# A nanobody against a SulP family sulfate permease

The nanobody covered a patch of strands and adjoining loops on a SulP family sulfate permease from Pseudomonadota, a surface that mixes hydrophobic and acidic side chains. All structures and outcomes described here came from a structural model, so they are plausible but untested predictions.

Target sequence: MISESAVAGFRKGGLSAERSEALALPHWNDEDWTQLFRFTTTRKIAAGDALIRRGEPDRTLYFVLQGGLEVITHSEDGLTMGRAALVGPGSALGELAFFDGGPRSASAWAVDDCQVAAMTPDLYSAFEHSAPSLARELLFALGRILAIRLRKSNKKFGV

Starting nanobody (VHH): QVQLVESGGGLVQAGGSLRLSCAASGRTDSIYVIGWFRQAPGKEREIVGAIYWEEGSAYYADSVRGRVTISRDYAQNTVYLQMNSLKPEDTAVYYCAAMVEISPGRYRDPSVYNYWGQGTQVTVSS

Modelled complex:
């Protein structure tokens, strides 16, 4: 069971990250967030460890509760392209594979000790069955994150 | 090739403050992270903190958390280390270093930094 302090940390991170890729659900009250996090499992990641490794078939969606993660992508020709997307409390990771079922498109390493809430596709389905309106709002918020991340990628490579 | 020059070191009383500067030149467009390290006599070089150059986020060692701030000035290619509430155990040579070959999650590891400054002495008296 996720603690009240971890939920508060997630919500506080989201409020302070107006320019970042925060999961924006401003109308959700404490009970709404509690319902979401009931369909997650908590995981701790030590500084320097990987949460997500490029190429793996994992579809888990992660909500960052504490700490920061460094997201790195590689070029098609195998040369490393230095793109640091720093993701912190109040945001989500792993949405691409969660949505399309493809292999992980990037890797994510913990910059500091991190805590995340993990939601598998099966847990999402259970959440959707239990709270369909909240699930719909979650999907829209994840779509916003995806759109922001896509625009950042297009800006780096031009239009 | 990146060149780094530290400045701002000196003698300061315990409880005081000091601001160090790290001026970068050369291929500064290649810099991924600037790290601040320190080395006291007889000890190994240790991380103080680091800043992600493009993104601007800074991270700190536990031993100095709450007492230091790292910031950057894009126009001057300069990184600053503001140190407050200084203690005699902060006495060390302070180095800035640049990571240009990305090693994810390893900003604390001096071995992943490609270019180093010559260092600036900080001495904190009781």
């Amino acid at each position: 069971m996720i603690s009240e302090s971890a939920v508060a940390g997630f919500r506080k991170g989201g409020l302070s990250a107006e320019r970042s890729e925060a999961l924006a659900l401003p109308h959700w009250n404490d009970e709404d967030w509690t319902q979401l996090f009931r369909f997650t499992t908590t995981r701790k990641i030590a500084a320097g460890d990987a949460l997500i490794r490029r190429g793996e078939p994992d579809r888990t969606l992660y909500f960052v509760l504490q700490g920061g993660l460094e997201v790195i992508t590689h070029s098609e020709d195998g040369l490393t392209m230095g793109r640091a997307a720093l993701v912190g409390p109040g945001s989500a990771l792993g949405e691409l594979a969660f949505f399309d079922g493809g292999p992980r498109s990037a890797s994510a390493w913990a910059v500091d000790d991190c805590q995340v809430a993990a939601m598998t596709p099966d847990l999402y389905s259970a959440f959707e069955h239990s709270a369909p309106s909240l699930a719909r709002e979650l999907l829209f918020a994840l779509g916003r994150i995806l759109a922001i991340r896509l625009r950042k990628s297009n800006k780096k490579f031009g239009v | 090739q990146v060149q780094l020059v530290e400045s701002g070191g000196g003698l300061v009383q315990a409880g005081g403050s000091l601001r160090l500067s790290c001026a970068a030149s050369g291929r500064t467009d290649s810099i991924y992270v600037i790290g601040w390290f320190r080395q006291a006599p007889g000890k190994e070089r240790e991380i103080v903190g680091a800043i992600y150059w493009e993104e601007g986020s800074a991270y700190y060692a536990d031993s100095v958390r709450g007492r230091v701030t790292i910031s950057r000035d894009y126009a001057q290619n300069t990184v600053y280390l503001q140190m407050n509430s200084l203690k005699p155990e902060d006495t060390a040579v302070y180095y800035c270093a640049a990571m240009v070959e990305i090693s994810p999650g390893r900003y604390r590891d001096p071995s992943v930094y490609n270019y180093w400054g010559q260092g600036t002495q900080v001495t904190v008296s009781s």

Residues are numbered sequentially along each chain, without an antibody numbering scheme. Each round made one or more swaps in the working design, the best nanobody up to that point, and was compared with it.

## CDR3 on the target's strands

Round 1 made the swap P104F in CDR3, where the proline had rested against the target's I72 and W109. Predicted binding strength was far lower than for the working design. The model found no reliable way to dock the variant. Phenylalanine may have been too bulky, or the loop may have needed proline's rigidity.

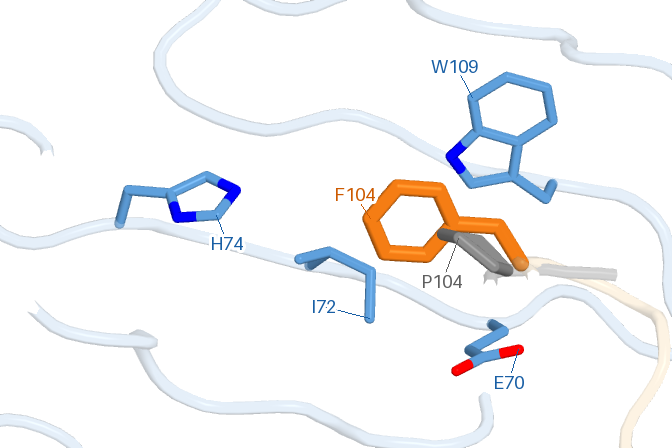
P104F near the target's E70, I72 and W109, with the old side chain gray, the new one orange and target residues blue. These views use one predicted model apiece and draw its polar contacts as dashes; the description keeps to bonds found in a majority of the models.

Round 2 made Y107R, replacing a CDR3 tyrosine that had leaned on the target's V111 and hydrogen-bonded to D112. Modelled affinity turned out higher, and this became the working design. The arginine lay against the target's V111 and E70, forming a salt bridge with the latter. The whole nanobody also shifted: its Y32 left the target's E70 and A84 for M81, while its Y52 gained contact with A84 and A85. The benefit could have come from this reseating as much as from the charge.

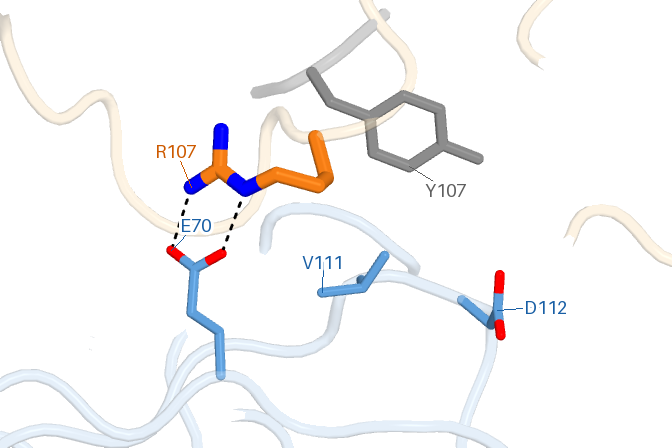
Y107R with the target's E70, V111 and D112.

## The CDR loops from D112 to M81

Round 3 made Y59R in CDR2. The tyrosine had lain against the target's V111 and D112, with a hydrogen bond to D112. The predicted effect on binding was strongly unfavorable, and no dependable complex emerged. Although arginine could in principle pair with the aspartate, it was probably a poor substitute for the flat ring.

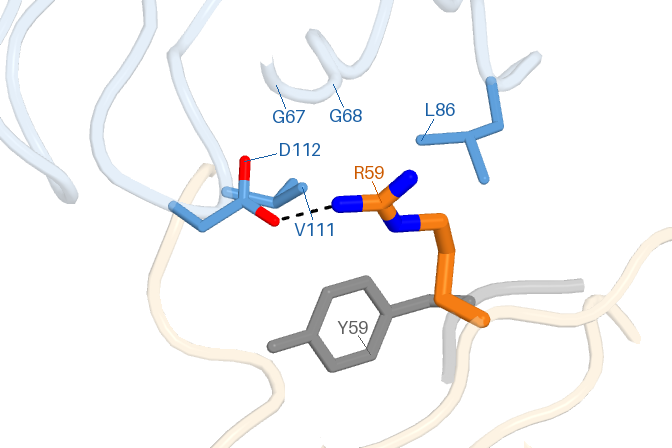
Y59R with the target's L86, V111 and D112.

Round 4 made I102S in CDR3, where the isoleucine had only grazed the target's E70, I72 and A84. Binding appeared much weaker in the model. The serine just brushed the target's M81, and the nanobody's Y52 lost contact with A85. Even a loosely fitting hydrophobic side chain seemed to suit this largely nonpolar spot better than a small polar one.

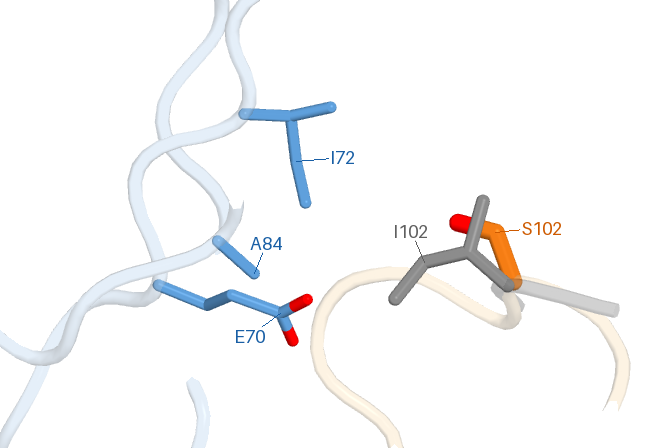
I102S with the target's E70, I72 and A84.

Round 5 made P104S, again replacing the proline that sat on the target's I72 and W109. Predicted affinity fell sharply, and the model could not place the nanobody with confidence. Since both a large and a small replacement had fared badly, proline's particular shape and its restraint on the backbone were the likely requirements.

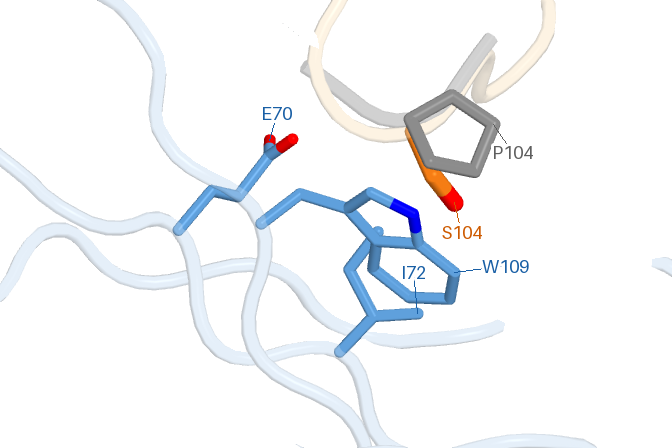
P104S with the target's E70, I72 and W109.

Round 6 combined I31T in CDR1 with I102L in CDR3. I31 had been in faint contact with the target's M81, and I102 with E70, I72 and A84. The computed effect on binding was favorable, and both swaps entered the working design. T31 made no lasting contact, whereas L102 settled onto the target's I72 and A84. Leucine's different branching may have fitted better, but neither swap was tested alone, so the credit could not be assigned.

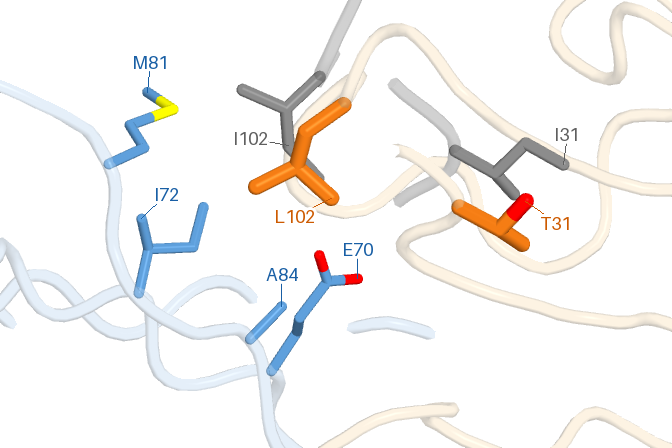
I102L and I31T with the target's E70, I72, M81 and A84.

Round 7 made L102S, exchanging the leucine that lay on the target's I72 and A84. Predicted binding strength was far below that of the working design. No convincing docked structure remained. As in round 4, serine presumably offered too little nonpolar surface to cover this patch.

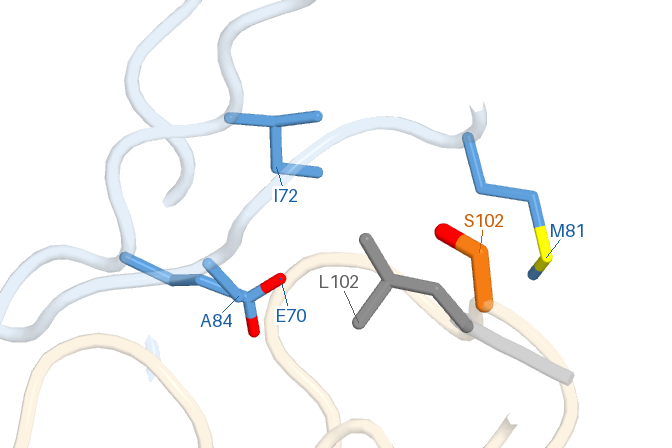
L102S with the target's E70, I72, M81 and A84.

## CDR2 along A85 and L86, and the adjacent CDR3

Round 8 paired S57D with Y59N in CDR2. S57 had touched the target's L86 and hydrogen-bonded to its backbone, while Y59 had covered L86, V111 and D112 and hydrogen-bonded to D112. Modelled affinity came out much lower. D57 lost the backbone bond and only skimmed the target's L86 and E18. N59 kept the L86 contact and the D112 bond but no longer reached V111. Either swap, or both, could have been responsible.

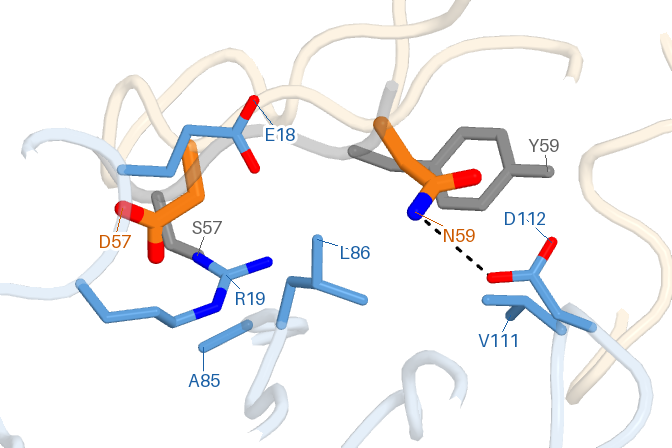
Y59N and S57D with the target's E18, L86, V111 and D112.

Round 9 combined E55D in CDR2 with L102Y in CDR3. E55 had lain against the target's A85 and formed a salt bridge with K152, despite the like charge of E21 nearby. L102 had rested on I72 and A84. The predicted effect was strongly unfavorable. The shorter D55 lost the salt bridge and hardly reached A85. Y102 kept leucine's contacts, added the target's M81 and hydrogen-bonded to E70, and the nanobody's E54 gained a salt bridge with R83. These additions evidently did not compensate, though the cost could not be traced to one swap.

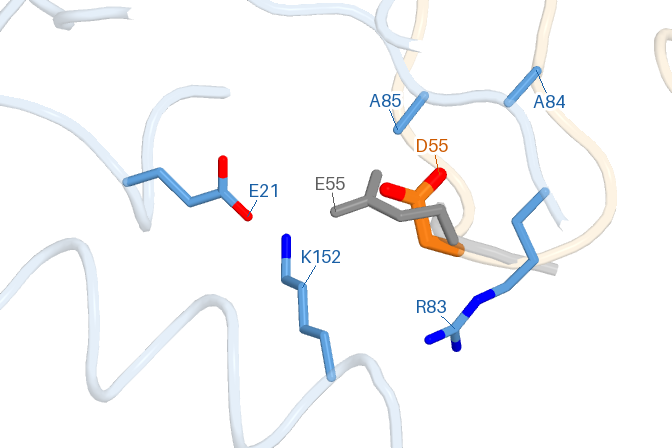
E55D with the target's E21, R83, A85 and K152.

Round 10 made Y52L in CDR2. The tyrosine had stretched across the target's E70, A84, A85 and L86 and hydrogen-bonded to E70. Binding looked far weaker in the model, which gave no trustworthy arrangement of the two proteins. Leucine lacks both the broad ring and the hydroxyl, and either loss could have mattered.

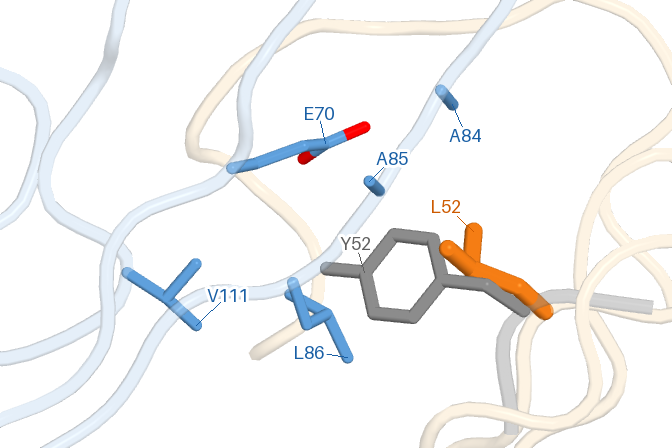
Y52L with the target's E70, A84, A85 and L86.

Round 11 made G105N in CDR3, where the glycine had lightly touched the target's G48, E70, W109, A110 and V111. Predicted affinity dropped steeply. N105 made a backbone hydrogen bond to the target's E70, but the nanobody's Y59 came away from L86 and D112. A side chain in this tight space may have pushed neighboring parts of the interface out of position.

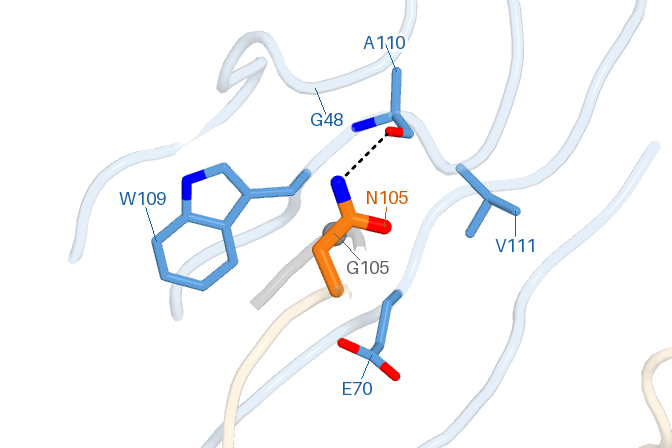
G105N with the target's G48, E70, W109, A110 and V111.

Round 12 combined E55D with G105L. E55 had met the target's A85 and K152, and G105 had sat loosely beside E70 and the stretch from W109 to V111. The modelled effect on binding was severely unfavorable, with no credible complex to inspect. Crowding at position 105 would agree with round 11, although the shortened acid may also have contributed.

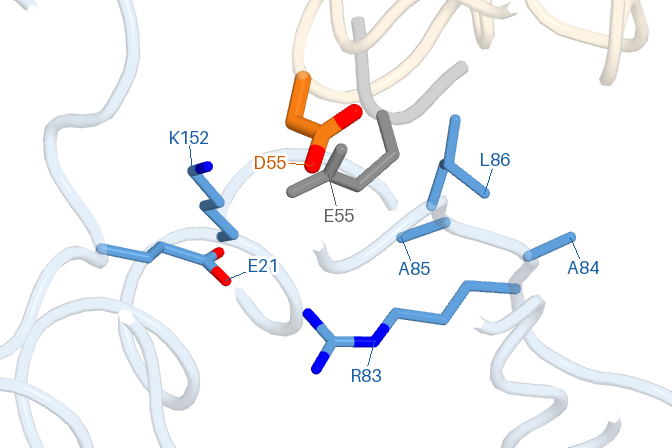
E55D with the target's E21, A85, L86 and K152.

## Around E70 and the neighboring strand

Round 13 made R107D, replacing the CDR3 arginine that touched the target's V111 and formed a salt bridge with E70. Predicted binding strength was lower than for the working design. The aspartate still contacted V111 but placed a negative charge beside E70, and repulsion was the likely cost.

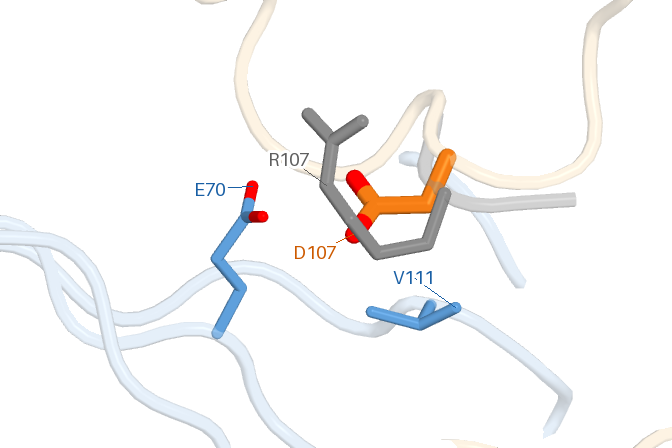
R107D with the target's E70 and V111.

Round 14 made Y52F, at the tyrosine that spanned the target's A84 to L86 and hydrogen-bonded to E70. Computed affinity turned out far lower, and the model could not settle on a binding position. Only the hydroxyl had been removed, which suggested that its bond to E70 was central and that a hydrophobic side chain, whether phenylalanine or leucine, was not enough.

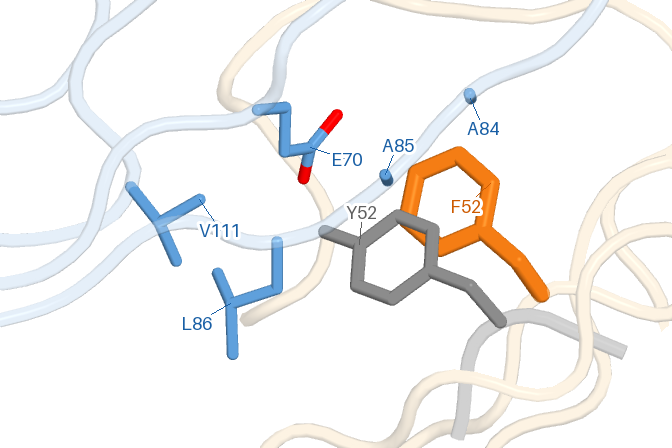
Y52F with the target's E70, A84, A85 and L86.

Round 15 paired E55D with S57Q in CDR2. E55 had contacted the target's A85 and paired with K152, while S57 had touched L86 and bonded to its backbone. The predicted effect was unfavorable. Q57 preserved serine's contacts and added a hydrogen bond to the target's R19, but D55 lost K152 and the nanobody's Y59 slipped off L86. Aspartate again seemed too short for the salt bridge, though E55D was never tested alone.

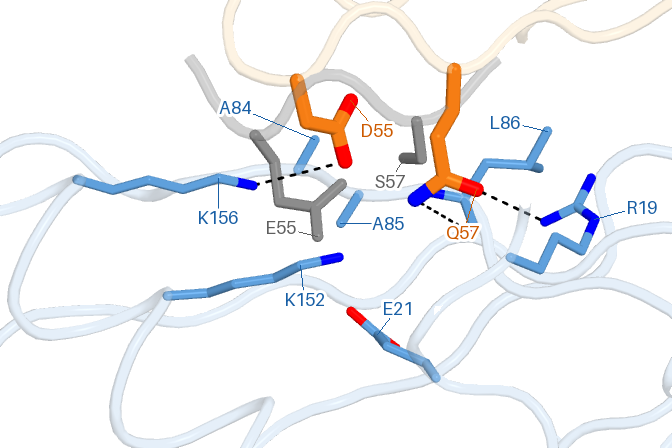
E55D and S57Q with the target's R19, A85, L86 and K152.

Round 16 combined L102F and R107V in CDR3. L102 had lain on the target's I72 and A84, and R107 on V111 and its salt-bridge partner E70. Predicted binding strength was about level with the working design, which was kept. F102 spread onto the target's E70 and M81 as well, V107 touched only V111, and the nanobody's Y32 gained a hydrogen bond to the M81 backbone. The swaps could each have been neutral or could have offset one another.

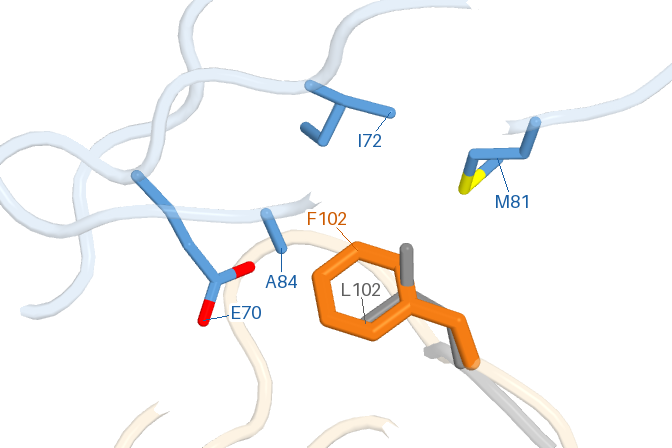
L102F with the target's E70, I72, M81 and A84.

Round 17 made R107K, at the arginine that lay against the target's V111 and paired with E70. Modelled affinity was essentially unchanged, and the arginine stayed. Lysine kept the salt bridge but lost the V111 contact, so the two basic side chains appeared roughly interchangeable here.

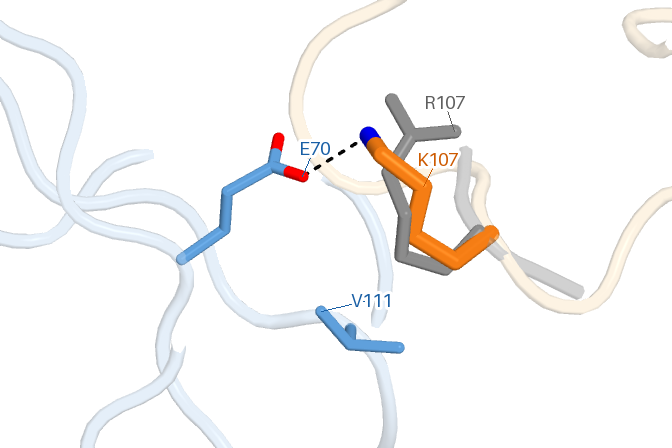
R107K with the target's E70 and V111.

Round 18 made R107V alone, replacing the same arginine and its contacts with the target's E70 and V111. The predicted effect on binding was favorable, and the swap was carried forward. Valine touched only V111, so the salt bridge was evidently dispensable. The contacts did not explain the gain, though a compact nonpolar side chain may be easier to bury than a long charged one. By comparison, L102F had probably cancelled this benefit in round 16.

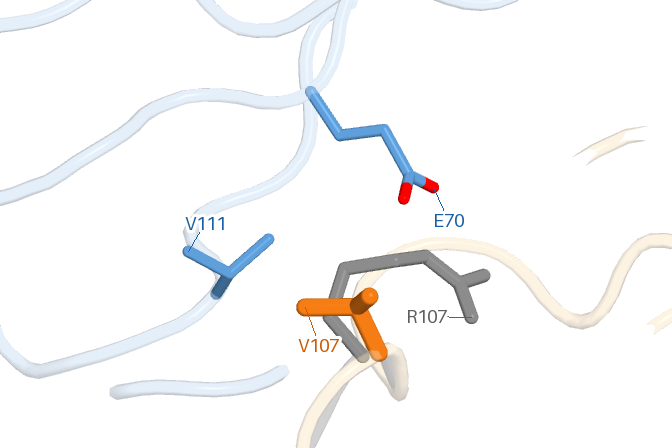
R107V with the target's E70 and V111.

## The interface as a whole

The best design overall came from round 18 and differed from the start by I31T, I102L and Y107V. It was predicted to bind far better than the starting nanobody, and its interface was modelled with confidence.

Final nanobody: QVQLVESGGGLVQAGGSLRLSCAASGRTDSTYVIGWFRQAPGKEREIVGAIYWEEGSAYYADSVRGRVTISRDYAQNTVYLQMNSLKPEDTAVYYCAAMVELSPGRVRDPSVYNYWGQGTQVTVSS

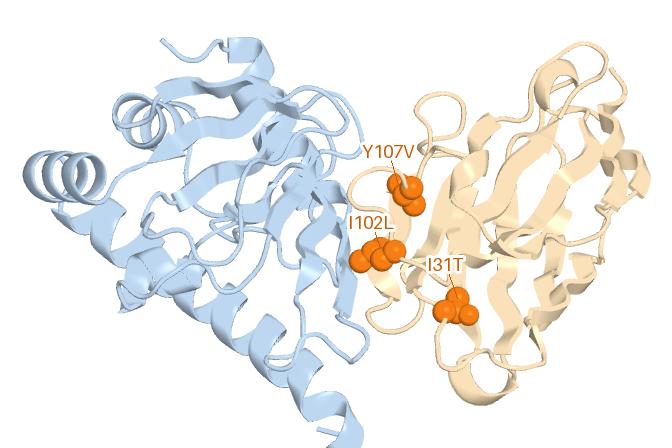
The whole final complex, with the target pale blue, the nanobody pale orange and the side chains that differ from the start as orange spheres.

In CDR2, the predictions favored tyrosine at 52, reaching the target's E70 with its hydroxyl while covering A84 to L86, and tyrosine at 59, lying on L86 and V111 and bonding to D112. Less certainly, since they were changed only in combinations, they favored a glutamate at 55 long enough to reach K152 and a serine at 57 bonded to the L86 backbone.

In CDR3, they favored a medium-sized hydrophobic residue such as leucine at 102 over the target's I72 and A84, proline at 104 against I72 and W109, glycine at 105, and a compact valine at 107 on V111. The nanobody's R108 also bonded to the V111 backbone but was never varied.

The predictions argued against serine at 102, an acid at 107 beside the target's E70, a side chain at 105, and replacing Y52, Y59 or P104. Extra hydrogen bonds and salt bridges did not reliably improve predicted binding, and close fit with the existing anchors intact appeared to matter more.